The target is a PepSY domain-containing protein from Rhodobacterales, possibly a single domain of it: MSRRDYERAQQAIQRGQARPLREVLTRVQASHPGTVIRVGFSSDGGSFRVLTVNNSGAVVSVRVDAASGRITGAQAC

The starting binder is a nanobody, numbered sequentially along its chain: EVQLVESGGGLVQAGESLRLSCAASGSDGIILKMGWYRQPPGKQREGVAAIGLFGKTKYAESVKGRFAISKANAKNTVYLQMNSLRPEDTAVYYCKVKDTVGEYWGQGTQVTVSS

The site on the target takes in helical residues (Arg3, Tyr6, Leu21, Arg22, Leu25, Thr26, Gln29), a strand from Thr35 to Val39, and loop residues Met1, Ser2 and Asn55. Every structure and outcome here is computed, and none is measured. Each round makes replacements in the parent sequence, meaning the best nanobody so far, and is judged against it.

What comes of tyrosine in place of Asp28, a CDR1 residue with a salt bridge to the target's Arg3 and a hydrogen bond from its backbone to Tyr6? The variant is inferior by the score. Tyr28 only grazes Tyr6, although the binder's Thr100 now reaches target Val39. Giving up the charge pair and the hydrogen bond probably explains the loss.

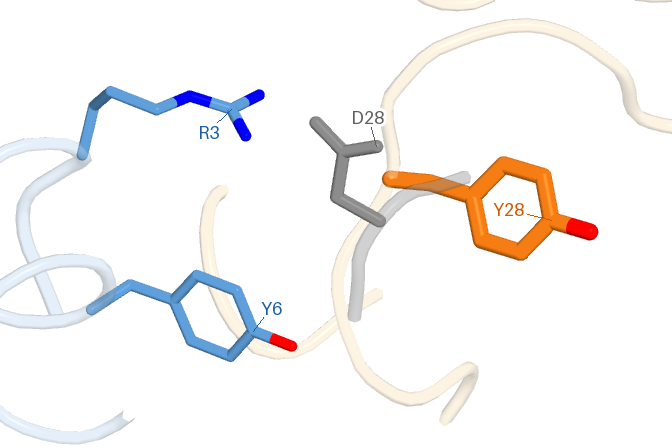
Tyrosine in place of Asp28 near target Arg3 and Tyr6, with the old side chain gray, the new one orange and the target's residues blue. These views use one predicted model apiece and draw its polar contacts as dashes; a bond that most other predictions lack is treated as absent in the text.

In CDR3, Thr100 shares a backbone hydrogen bond with the target's Met1. How does valine do in its place? The score is essentially unchanged, and the parent sequence stays. Val100 keeps the bond and adds packing against target Tyr6, Leu21 and Val39. A methyl suits these neighbors better than a hydroxyl, yet the added contacts bring no clear benefit.

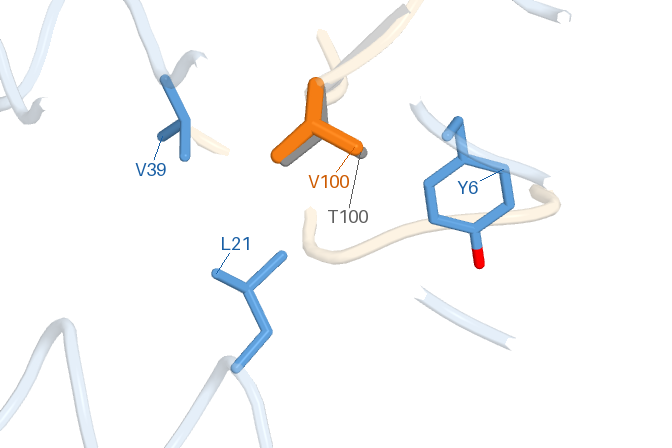
Valine in place of Thr100, with target Tyr6, Leu21 and Val39.

What if valine in place of Thr100 comes with alanine in place of Gly29, a CDR1 residue that just brushes the target's Tyr6? The pair outperforms the parent sequence in silico, and both replacements are carried forward. Ala29 rests against Tyr6, while Val100 keeps its backbone bond and packs against target Met1 and Leu21. Since valine alone was neutral, alanine appears to make the difference, at least in its company, perhaps by filling a small gap and stiffening the loop.

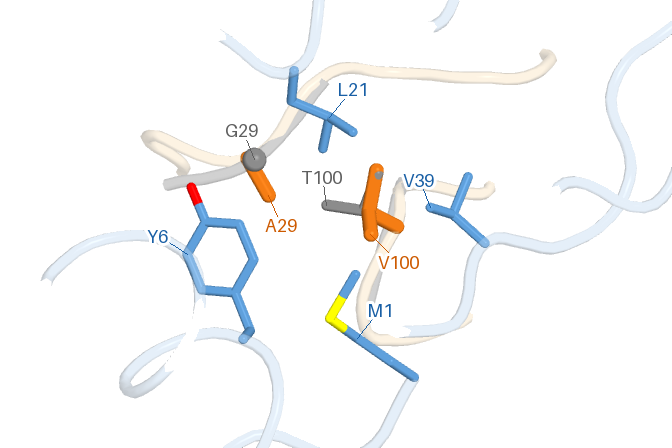
Valine in place of Thr100 and alanine in place of Gly29, with target Met1, Tyr6, Leu21 and Val39.

Lys56 in CDR2 hydrogen-bonds to the target's Asn55. What does asparagine do in its place? Predicted binding holds level, and the replacement is not kept. Asn56 bonds to the backbone of target Gly34 instead, so one polar contact may simply stand in for another.

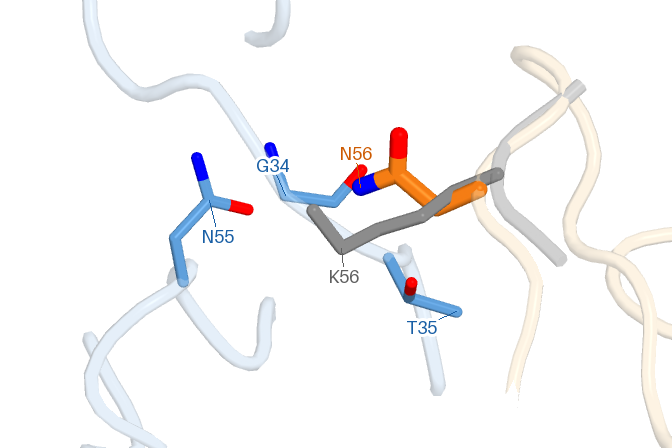
Asparagine in place of Lys56, with target Gly34, Thr35 and Asn55.

How does the nanobody fare with phenylalanine in place of both Asp28, whose backbone bonds to target Tyr6, and Leu32, which lies against target Val36 from CDR1? The result is a large predicted loss. Phe28 finds no lasting contact, Phe32 spreads along the target strand from Val36 to Val39, and the binder's Phe54 lets go of target Leu25. The larger ring at 32 may lever CDR2 off the helix, but the two replacements cannot be judged separately.

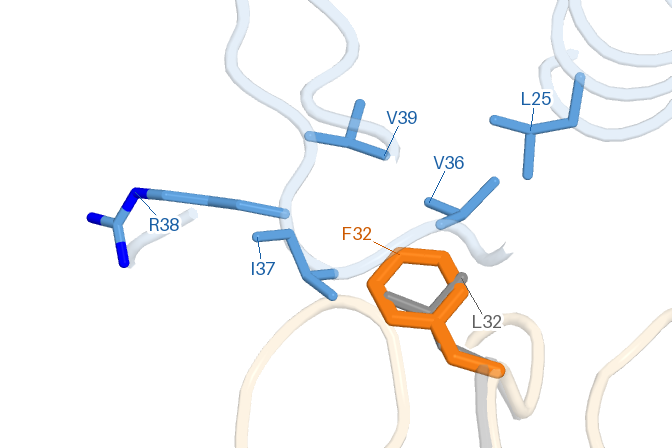
Phenylalanine in place of Leu32, with target Leu25, Val36, Ile37, Arg38 and Val39.

Leu53 in CDR2 packs against the target's Leu25. What follows from arginine in its place? This is predicted to diminish binding sharply, and the parent sequence stands. The model cannot place the nanobody with confidence, so there are no new contacts to read. A long, charged side chain is probably a poor partner for leucine, especially with the target's positive Arg22 nearby.

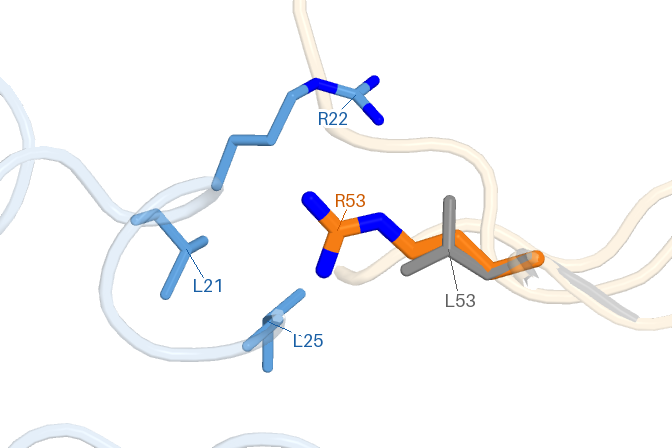
Arginine in place of Leu53, overlaid on the parent's pose, with target Leu21, Arg22 and Leu25.

Ile30 in CDR1 sits against the target's Leu21, Arg22 and Leu25, and Lys98 in CDR3 hydrogen-bonds to the backbone of target Ile37. What happens with asparagine in place of Ile30 and arginine in place of Lys98? The variant underperforms in silico. Arg98 preserves the hydrogen bond, whereas Asn30 only skims Leu21 and Arg22. Lost hydrophobic packing is the likelier cause, though this round does not isolate it.

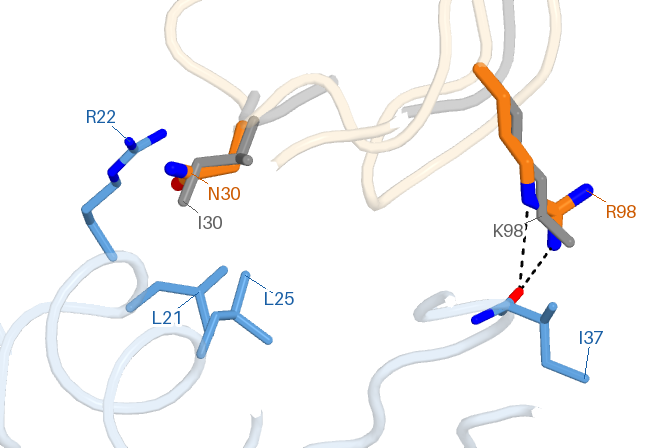
Asparagine in place of Ile30 and arginine in place of Lys98, with target Leu21, Arg22, Leu25 and Ile37.

And glutamine alone in place of Ile30, facing the same three helix residues of the target? It is far inferior by the score, and no reliable bound arrangement emerges. This single replacement suggests that the patch needs a nonpolar partner, as an amide covering two leucines would shed water without gaining hydrogen bonds in return.

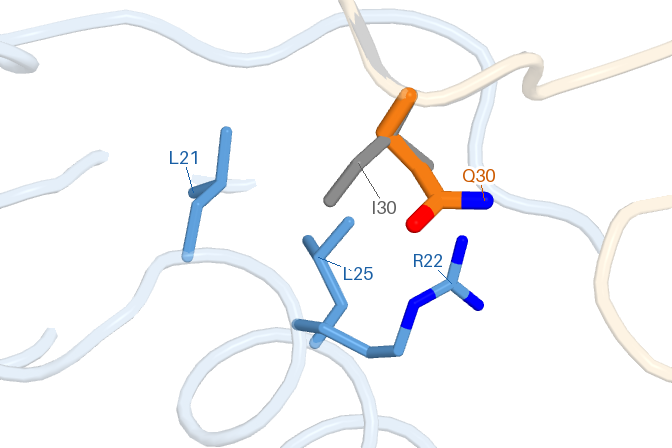
Glutamine in place of Ile30, overlaid on the parent's pose, with target Leu21, Arg22 and Leu25.

The binder's Leu32 and Leu53 touch the target's Val36 and Leu25, respectively. What is the effect of histidine in place of Leu32 with glutamate in place of Leu53? A steep predicted loss follows, and the nanobody's position becomes uncertain. Both replacements bring polar groups to hydrophobic contacts, so either or both could be responsible.

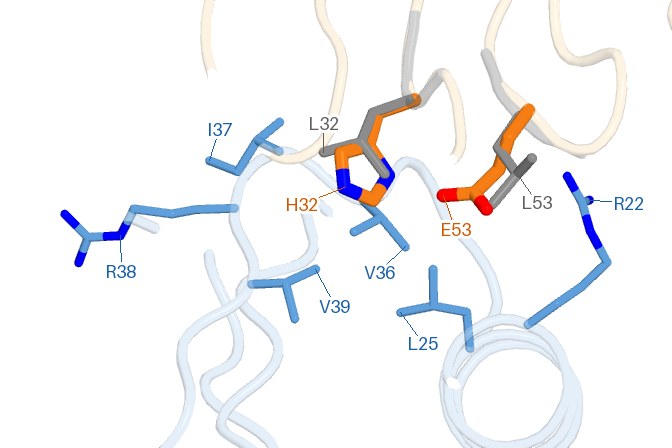
Histidine in place of Leu32 and glutamate in place of Leu53, overlaid on the parent's pose, with target Arg22, Leu25 and Val36 to Val39.

How does isoleucine in place of Leu32 compare at that contact with target Val36? The two are about even by the score, so leucine stays. Ile32 touches both Val36 and Ile37 of the target, and the binder's Val100 picks up target Tyr6 and Val39. An aliphatic side chain of the same size seems to do the same job.

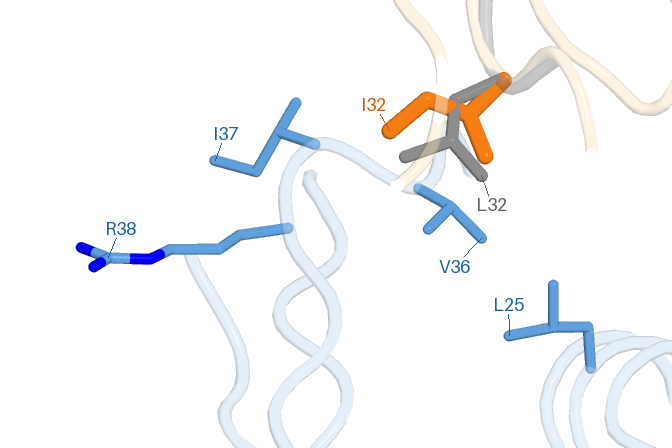
Isoleucine in place of Leu32, with target Leu25, Val36, Ile37 and Arg38.

What about valine in place of Ala29, which leans on target Tyr6, together with serine in place of Lys98, which bonds to the backbone of target Ile37? There is no clear predicted gain or loss, and neither is adopted. Val29 still meets Tyr6, but Ser98 makes no stable contact. The lysine's bond looks dispensable, unless valine is compensating for it.

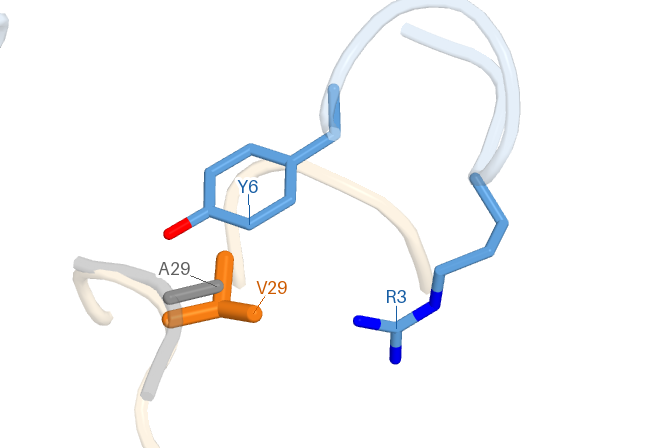
Valine in place of Ala29, with target Arg3 and Tyr6.

How does threonine perform in place of Lys56, the hydrogen-bond partner of target Asn55? It roughly ties in silico, leaving the parent sequence as it is. Thr56 lacks that bond and sits only loosely near target Gly34 and Thr35. With asparagine also neutral here, the position probably contributes little.

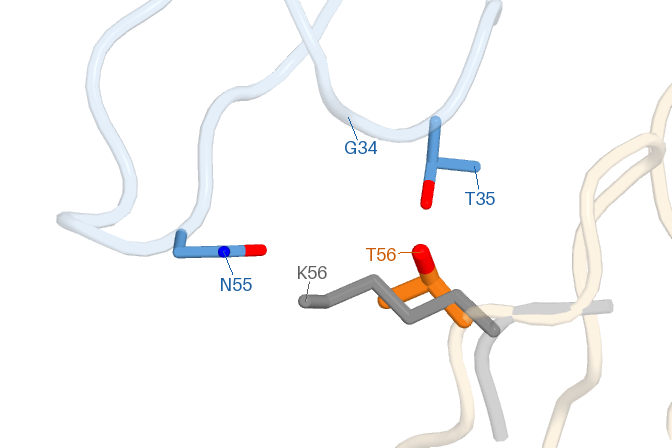
Threonine in place of Lys56, with target Gly34, Thr35 and Asn55.

Suppose asparagine goes in place of Asp28, bonded through its backbone to target Tyr6, and serine in place of Ile30, packed against target Leu21, Arg22 and Leu25. What then? The variant underperforms badly in silico. Asn28 retains the backbone bond, but Ser30 hardly reaches Leu21, and the nanobody shifts on the target. A small polar residue at 30 plausibly leaves the patch uncovered, though the missing charge at 28 may also count.

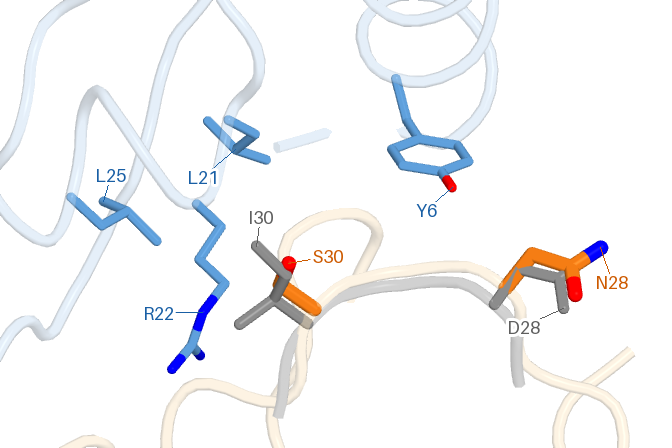
Asparagine in place of Asp28 and serine in place of Ile30, with target Tyr6, Leu21, Arg22 and Leu25.

Ala29 touches the target's Tyr6, while Val100 bonds to the target's Met1 and packs against it and Leu21. What results from tryptophan in place of Ala29 and methionine in place of Val100? The pair is predicted to diminish binding greatly, and the model settles on no dependable complex. Both side chains are larger, so crowding is a reasonable guess, but neither is tested alone.

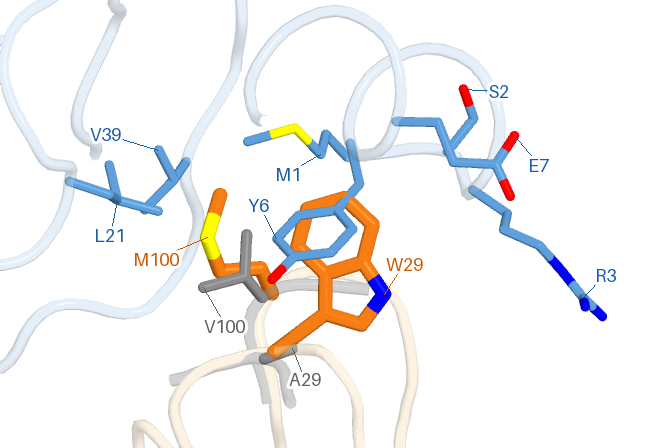
Methionine in place of Val100 and tryptophan in place of Ala29, overlaid on the parent's pose, with target Met1, Ser2, Arg3, Tyr6, Glu7, Leu21 and Val39.

The binder's Ile30 and Leu53 both meet target Leu25, and Ile30 also covers Leu21 and Arg22. How do tyrosine in place of Ile30 and phenylalanine in place of Leu53 fare? They bring a predicted loss. Tyr30 holds Leu21 and Arg22 but misses Leu25, Phe53 touches Arg22 and Leu25, and the binder's Val100 parts from Leu21. Two bulky rings may fit this helix less snugly than the aliphatic pair does.

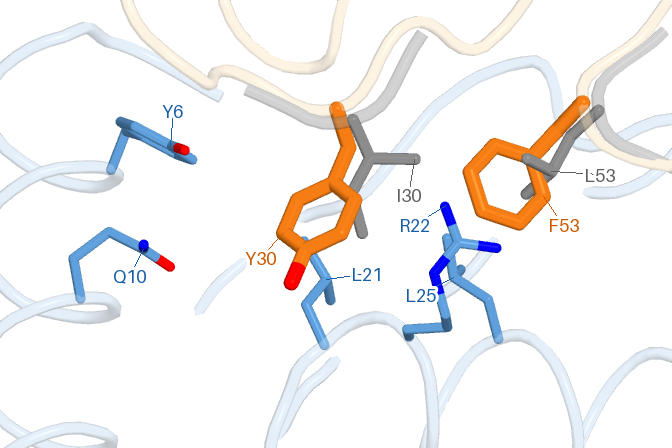
Tyrosine in place of Ile30 and phenylalanine in place of Leu53, with target Tyr6, Gln10, Leu21, Arg22 and Leu25.

What does phenylalanine in place of Asp28, the backbone partner of target Tyr6, do alongside isoleucine in place of Leu53, which rests on target Leu25? This combination is inferior by the score. Phe28 again has no settled contact, and Ile53 meets target Arg22 instead of Leu25. The binder's Ile30 loses Arg22 and Leu25, while Val100 trades target Met1 for Tyr6 and Val39. Poorer coverage of the helix may be the cost, and either replacement could contribute.

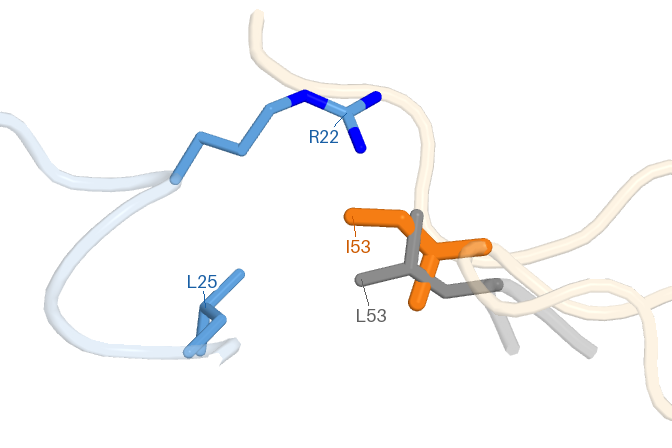
Isoleucine in place of Leu53, with target Arg22 and Leu25.

Lys33 in CDR1 has no consistent contact with the target. What does isoleucine do in its place? It is predicted to boost binding, and the variant becomes the parent sequence. Ile33 packs against the target's Thr35 and Ile37. Those two side chains point to the same face of the strand, where a compact hydrophobic residue probably fits better than a flexible, charged one.

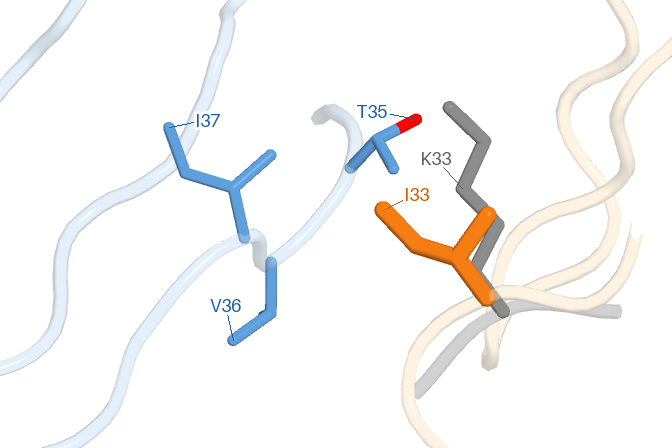
Isoleucine in place of Lys33, with target Thr35, Val36 and Ile37.

The best design overall carries alanine in place of Gly29, isoleucine in place of Lys33 and valine in place of Thr100. It is far superior to the start by the score, and its interface is predicted with confidence: EVQLVESGGGLVQAGESLRLSCAASGSDAIILIMGWYRQPPGKQREGVAAIGLFGKTKYAESVKGRFAISKANAKNTVYLQMNSLRPEDTAVYYCKVKDVVGEYWGQGTQVTVSS

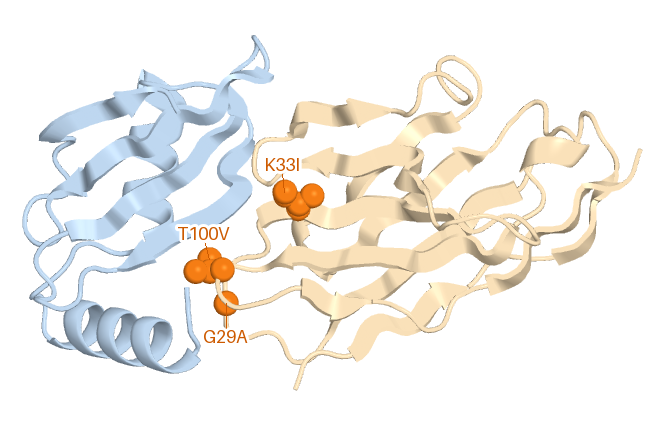
The whole final complex, with the target pale blue, the binder pale orange and the side chains that differ from the start as orange spheres.

For this target, the predictions favor a hydrophobic core of moderately sized side chains. The binder's Ile30 and Leu53 cover the helix around target Leu25, joined by Phe54, which also reaches Thr26 and Gln29 but is never varied. Along the target strand, they favor leucine or isoleucine at binder position 32 against Val36, and isoleucine at 33 against Thr35 and Ile37.

Near the target's N-terminus, the modelled preference is for aspartate at binder position 28, which pairs with Arg3 in the final complex, and a small nonpolar residue at 29 against Tyr6. Valine at 100 bonds to the backbone of target Met1, and the unvaried Val101 packs against target Arg3 and Tyr6. Binder positions 56 and, less certainly, 98 appear tolerant.

The predictions argue against polar residues at binder position 30, charge at 53 and aromatic rings at 28. Bulky replacements at 29, 30, 32, 53 and 100 are also suspect, although that evidence comes mostly from pairs.